Engineer: How does a nanobody grip a surface where charged side chains lie among greasy ones? Our target, a bacterial Smr domain-containing protein, offers such a patch across helices and a loop, and covering a charge without giving it a partner is costly.

The target sequence is MRRNEHQSKRIKVQDEIRLRQLTVDEALFRLEQYLHDAFMAGLIQVIVIHGKGTGTLRRAIQKVLAEHPLVKSFRLGEYGEGGAGVTIVQLADK

The starting nanobody, numbered sequentially along its chain, is QVQLQESGGGLVQPGGSLRLSCAASGTAVSKSALGWYRQAPGKERELVASILFLGTTSYAESVEGRFTISRDNVKNTLYLQMNSLKPEDTAMYYCRDEFSGSWGQGTQVTVSS

Folding the sequences together gives this model.
């Protein structure tokens, strides 16, 4: 697609974060900062890209999402959304 | 309802240290995201340091290495340890509960010879 689609998105806080190929500690550090930034920017839904791998990173991420006050709900991606390599997150209302 | 009360400000010489406290009620500091902000005369309020729900901290470039944010879950209190203070750090300092948007009343820090 053309540059208008990418340039019309908010460059400062995007609605997805890529956490693939990071250690669990590095991923959780970035995830927490991202969730806060996304919430403050008023985003309602975000996509967390963690990959499939062994599932270690996915499980660590989902454990945090389950307890995080800014997360209303989450689910694995469906076909066409990235499948089991992504988690779709609904953020709490401000 | 969230209430925040800062204390620990004062007059200090350049190079000195202060520890600010923010006593919280109506929220647990362990279950929220909290920040310290400051406002110098004629300037806009700026974020100085934050500590998020899982304990991730961040700092404004101007204070990194000199200031440390922390919290005490037992006393339900947020802290800002300020070392190597400079005249440019002179400001009213506020704590904020980022989830509720509540502010404290502020505590004055003045760094002067």
């Amino acid at each position: 697609m053309r540059r208008n689609e990418h340039q019309s998105k908010r460059i400062k806080v995007q609605d997805e974060i890529r956490l693939r190929q990071l250690t669990v500690d590095e991923a959780l550090f970035r995830l927490e900062q991202y969730l806060h930034d996304a919430f403050m920017a008023g985003l309602i839904q975000v996509i967390v890209i963690h990959g499939k791998g062994t599932g270690t990173l996915r499980r660590a991420i989902q454990k945090v999402l389950a307890e995080h006050p800014l997360v209303k709900s989450f689910r694995l991606g469906e076909y066409g959304e990235g499948g089991a390599g992504v988690t779709i997150v609904q953020l709490a209302d401000k | 309802q969230v209430q925040l009360q800062e204390s620990g400000g004062g007059l200090v010489q350049p190079g000195g240290s202060l520890r600010l406290s923010c006593a919280a009620s109506g929220t647990a500091v362990s279950k929220s995201a909290l920040g310290w902000y400051r406002q110098a005369p004629g300037k806009e309020r700026e974020l100085v340091a934050s500590i998020l729900f899982l304990g991730t901290t961040s700092y404004a470039e101007s204070v990194e290495g000199r200031f440390t944010i922390s919290r005490d879950n037992v006393k339900n209190t947020l802290y800002l340890q300020m070392n190597s203070l400079k005249p440019e750090d002179t400001a009213m300092y506020y704590c904020r509960d980022e989830f509720s948007g509540s502010w404290g009343q502020g505590t004055q820090v003045t760094v002067s010879s």

Analyst: Every structure and change in binding here is computed, not measured. The nanobody's CDR2 lies against the target's helical Phe29, Glu32, Gln33, His36, Val64 and Glu67, and reaches the loop at His68 and Pro69. CDR3 meets His36, Pro69 and Leu70. Each mutant is compared with the template, the best design so far.

Engineer: What does E98K/F99Y do in CDR3?

Analyst: It is predicted to weaken binding. In the template, the binder's Glu98 rests against the target's His36, and Phe99 covers Pro69 and Leu70. The mutant has no reliable placement, so its contacts are unknown. Reversing a charge beside histidine could be costly, but this pair cannot separate the two mutations.

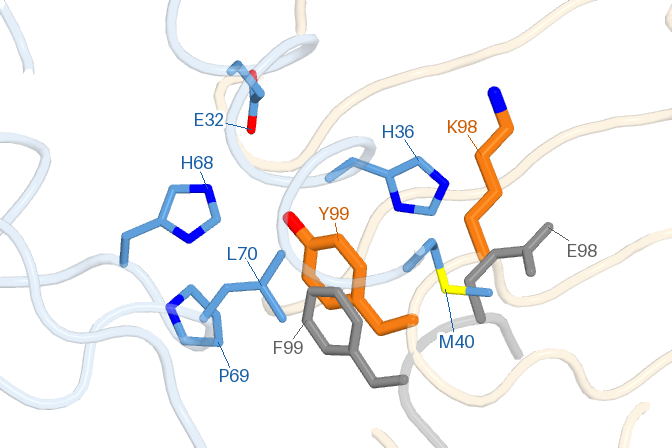
E98K/F99Y near the target's His36, Pro69 and Leu70, with old side chains gray, new ones orange and target residues blue. Throughout, dashed lines are the polar contacts of just the one model drawn; the text goes by what most predictions agree on, which may be fewer bonds.

Engineer: And F99S alone?

Analyst: That is a large predicted loss, with no dependable model of the complex. Serine is small and polar, so it probably leaves bare the nonpolar faces of the target's Pro69 and Leu70 that the phenyl ring covers.

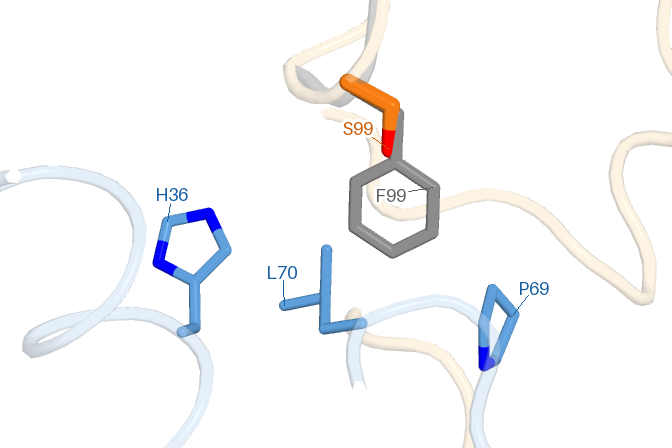
F99S laid onto the template's pose, beside the target's His36, Pro69 and Leu70.

Engineer: What about L52I in CDR2?

Analyst: It comes out far behind in the prediction. The binder's Leu52 nestles against the target's Glu32, Gln33 and His36, while the mutant's position is uncertain. Isoleucine is equally large and greasy but branches closer to the backbone, which suggests that shape matters here.

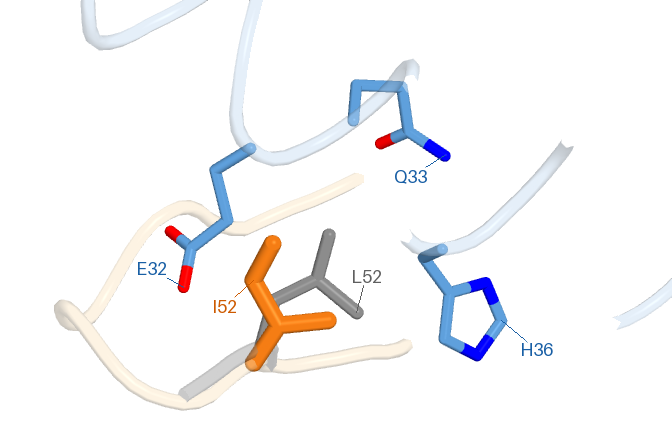
L52I laid onto the template's pose, beside the target's Glu32, Gln33 and His36.

Engineer: Further along CDR2, how does S58D fare?

Analyst: The calculation strongly disfavors it and settles on no arrangement. The binder's Ser58 only grazes the target's Gln33, so lost contact explains little. A new negative charge near the target's Glu32 might be repelled.

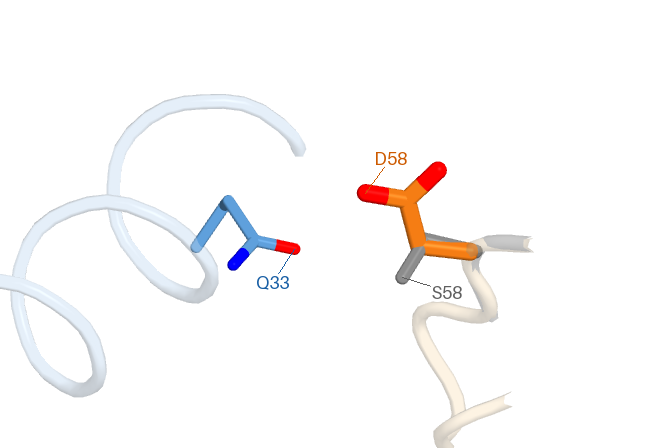
S58D laid onto the template's pose, beside the target's Gln33.

Engineer: What happens with L54S, in the same loop?

Analyst: It is predicted to bind much more weakly, and its docking is unclear. The binder's Leu54 hydrogen-bonds through its backbone to the target's Glu32, and its side chain lies against Glu32 and Val64. Serine could keep the backbone bond but presumably lacks the length to cover those residues.

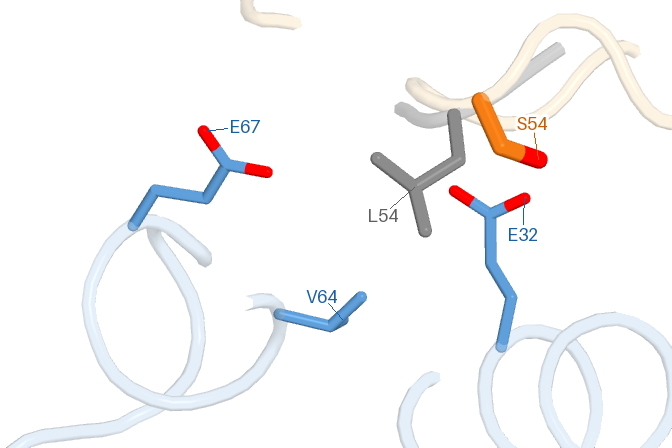
L54S laid onto the template's pose, beside the target's Glu32, Val64 and Glu67.

Engineer: Suppose we pair mutations in CDR1 and CDR3, K31R/F99Y?

Analyst: That mutant is predicted to bind more tightly and becomes the template. The binder's Lys31 merely brushes the target's Pro69, whereas Arg31 hydrogen-bonds to the backbone of Glu67, a job that suits its donor-rich guanidinium group. Tyr99 covers Pro69 and Leu70 as phenylalanine does. The new bond may explain the gain, though neither mutation is isolated. Tyrosine fitting here also makes Lys98 the likelier problem in E98K/F99Y.

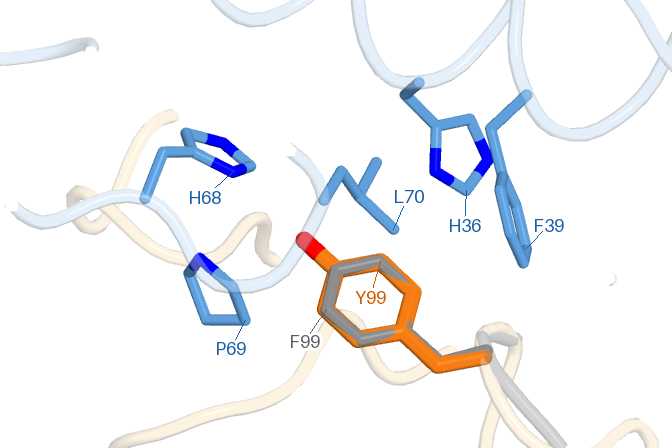
F99Y near the target's His36, Pro69 and Leu70, with the old binder laid onto the new pose.

Engineer: Back in CDR2, what does F53Y do?

Analyst: Predicted binding is essentially unchanged, so the template keeps Phe53. Both residues hydrogen-bond through the backbone to the target's Glu32 and lie against His68 and Pro69. Tyrosine trades packing against Glu67 for a hydrogen bond to its backbone, which perhaps only repays the cost of taking the hydroxyl out of water.

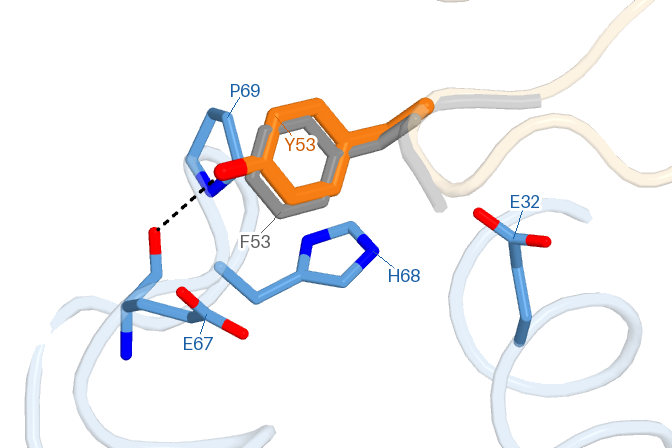
F53Y beside the target's Glu32, Glu67, His68 and Pro69.

Engineer: And A33L in CDR1?

Analyst: A large loss is predicted, with no trustworthy binding geometry. The binder's Ala33 makes only glancing contact with the target's His36. Light contact need not mean spare room, and leucine may crowd the histidine or the binder's own loops.

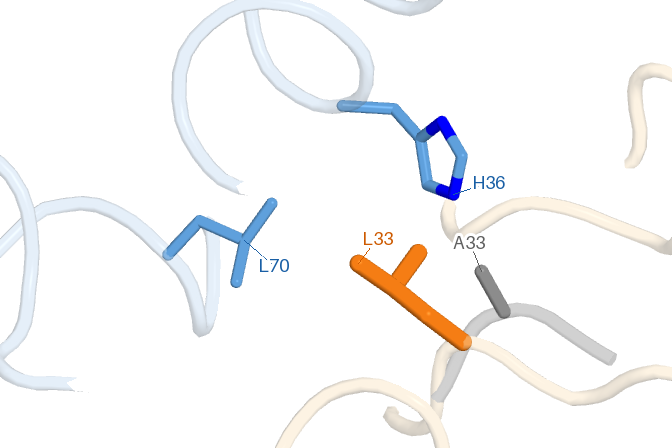
A33L near the target's His36 and Leu70.

Engineer: How about L52N?

Analyst: It is predicted to weaken binding greatly, and the complex is left unresolved. Asparagine branches where leucine does, but puts a polar amide where a hydrocarbon meets the target's Glu32, Gln33 and His36. Together with the isoleucine result, this suggests the spot needs both leucine's shape and its nonpolar character.

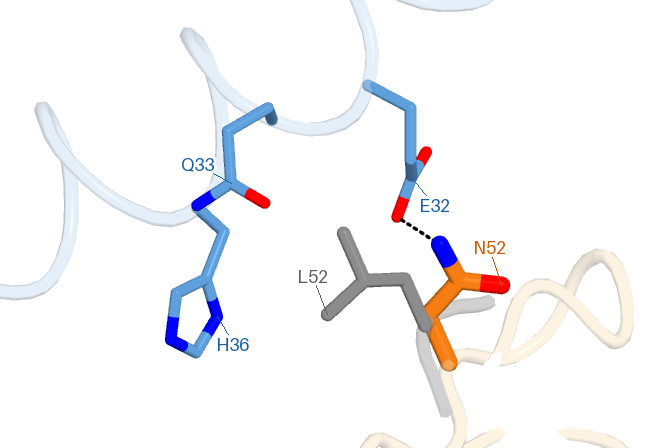
L52N beside the target's Glu32, Gln33 and His36.

Engineer: What does the calculation make of A33M?

Analyst: It strongly disfavors this one and finds no convincing fit. Methionine is more flexible than leucine, yet still much bigger than the alanine beside the target's His36. Both results point to limited space.

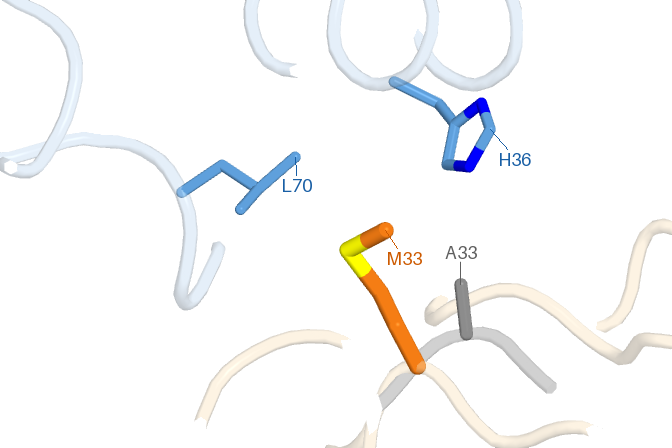
A33M near the target's His36 and Leu70.

Engineer: And the combination R31K/L52T?

Analyst: This mutant falls far behind in the prediction and cannot be placed reliably. It removes the arginine that bonds to the target's Glu67 backbone and the leucine that meets Glu32, Gln33 and His36. The starting design docks with Lys31, so the short, early-branching threonine is the stronger suspect, although both may contribute.

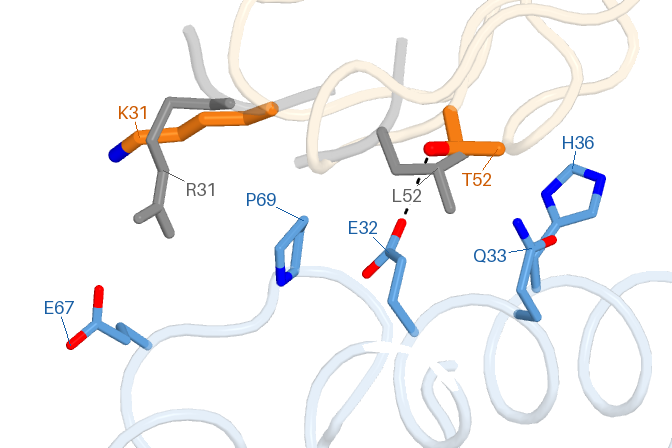
R31K/L52T near the target's Glu32, Gln33, His36, Glu67 and Pro69.

Engineer: What does F53N give?

Analyst: Much weaker predicted binding, with the pose in doubt. The binder's Phe53 spreads its ring across the target's Glu67, His68 and Pro69. A small amide probably cannot replace that broad surface, which tyrosine largely preserves.

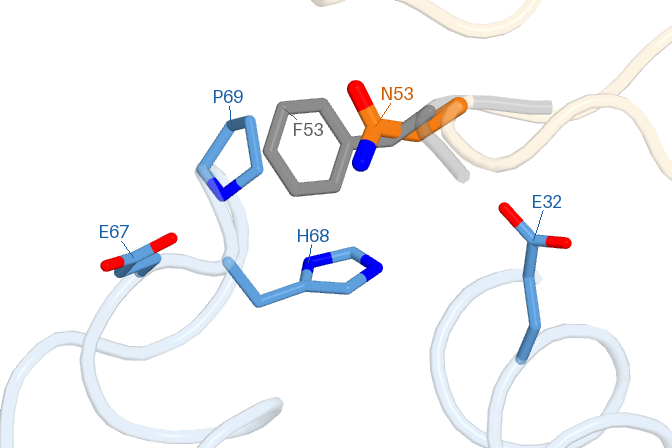
F53N beside the target's Glu32, Glu67, His68 and Pro69.

Engineer: And F53W at the same position?

Analyst: It is predicted to bind more weakly. Trp53 keeps the backbone hydrogen bond to the target's Glu32 and still touches Glu67, His68 and Pro69, so the contacts do not explain the loss. The larger indole may simply fit less comfortably than a six-membered ring.

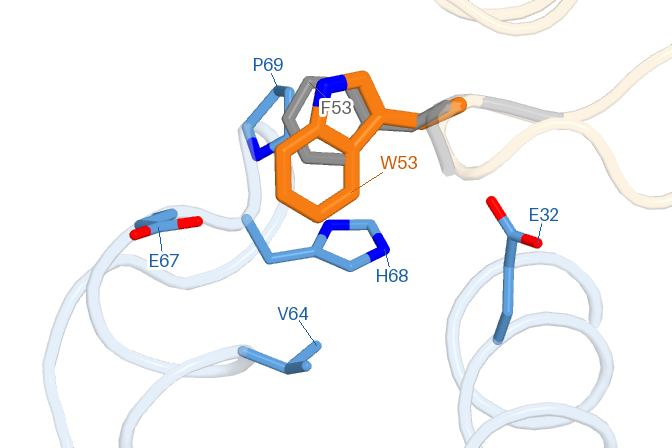
F53W among the target's Glu32, Val64, Glu67, His68 and Pro69.

Engineer: In CDR3, what about E98G?

Analyst: The predicted loss is large, and no clear complex emerges. Glycine removes the side chain that leans on the target's His36 and may loosen the loop. Counting the earlier lysine mutant, neither replacement favors giving up glutamate, though the role of its charge remains unsettled.

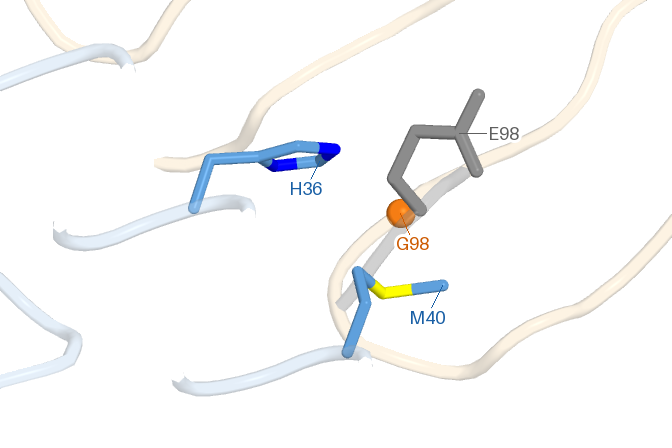
E98G laid onto the template's pose, beside the target's His36 and Met40.

Engineer: How does L54R turn out?

Analyst: It is predicted to strengthen binding and is carried forward. Arg54 retains leucine's backbone bond to the target's Glu32 and its packing against Glu32 and Val64, and adds a salt bridge to Glu67. Its long stem seems to supply the cover that serine lacks, while its tip pairs with the acid. The gain comes despite losses nearby: the binder's Phe53 no longer rests against Glu67, and Thr56 gives up close contact with Phe29 and a hydrogen bond to Glu32.

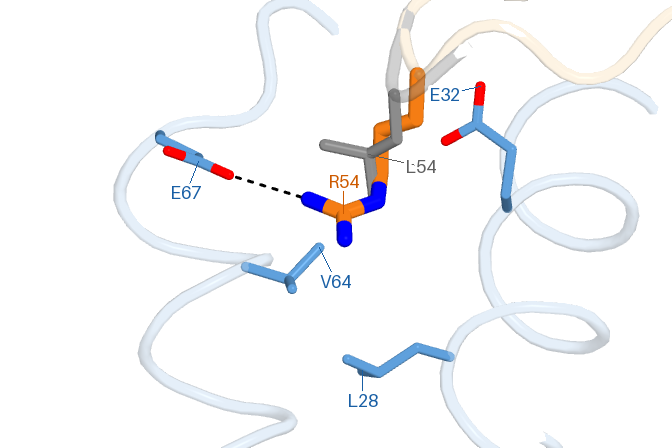
L54R among the target's Leu28, Glu32, Val64 and Glu67.

Engineer: What about F53Y/Y99W together?

Analyst: The pair is heavily disfavored by the calculation, which yields no credible pose. In the template, Phe53 meets the target's His68 and Pro69, and Tyr99 meets Pro69 and Leu70. F53Y alone is neutral, so tryptophan's bulk is the likelier cause. That comparison predates Arg54, however, and the two rings could also crowd each other around Pro69.

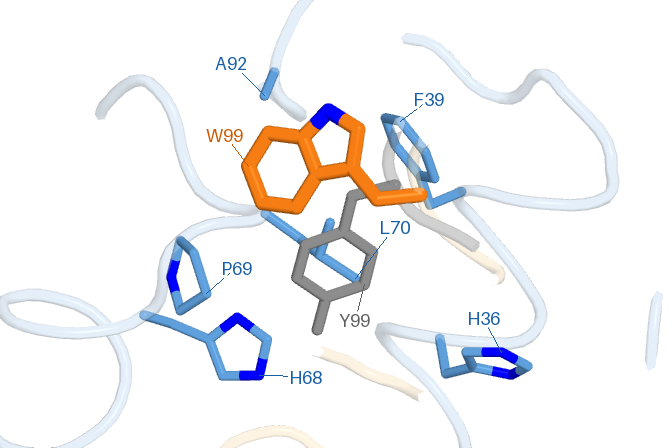
Y99W near the target's His36, Phe39, Pro69 and Leu70.

Engineer: And T56F in CDR2?

Analyst: It comes out ahead in the prediction and becomes the template. In the Arg54 design, the binder's Thr56 only skims the target's Phe29, whereas Phe56 lies against both Phe29 and Glu32. The ring plausibly adds aromatic contact at little cost, since threonine has already lost its hydrogen bond to Glu32.

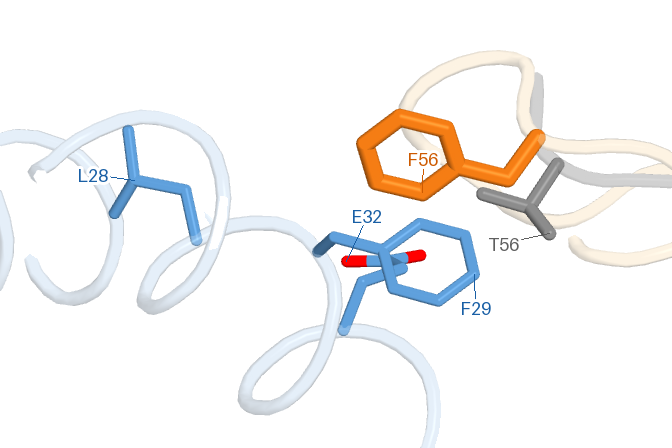
T56F beside the target's Leu28, Phe29 and Glu32.

Engineer: Which design is best overall?

Analyst: The one carrying K31R/L54R/T56F/F99Y, which is predicted to bind far more tightly than the starting nanobody and has a confidently modelled interface.

Its sequence is QVQLQESGGGLVQPGGSLRLSCAASGTAVSRSALGWYRQAPGKERELVASILFRGFTSYAESVEGRFTISRDNVKNTLYLQMNSLKPEDTAMYYCRDEYSGSWGQGTQVTVSS

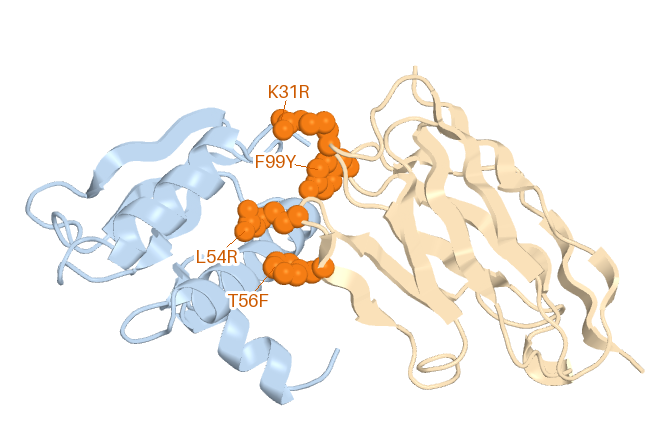
The whole final complex, with the target pale blue, the binder pale orange and side chains that differ from the start as orange spheres.

Engineer: So what does this target want from a binder?

Analyst: The predictions favor a close-fitting CDR2, with the backbone of binder positions 53 and 54 hydrogen-bonded to the target's Glu32. They favor leucine at 52 against Glu32, Gln33 and His36, and a six-membered aromatic ring at 53 against His68 and Pro69. At 54, arginine both covers Val64 and pairs with Glu67, and alongside it phenylalanine at 56 reaches Phe29.

Outside CDR2, they favor keeping glutamate at 98 against the target's His36, and tyrosine or phenylalanine at 99 over Pro69 and Leu70. Arginine at 31 reaches the Glu67 backbone, though its predicted gain comes jointly with Tyr99.

The calculation argues against bulk at binder position 33, aspartate at 58, glycine at 98, early-branching or polar residues at 52, and small polar residues at 53, 54 or 99. Tryptophan is disfavored at 53, and probably at 99, as is lysine at 98, although those last two appear only in double mutants.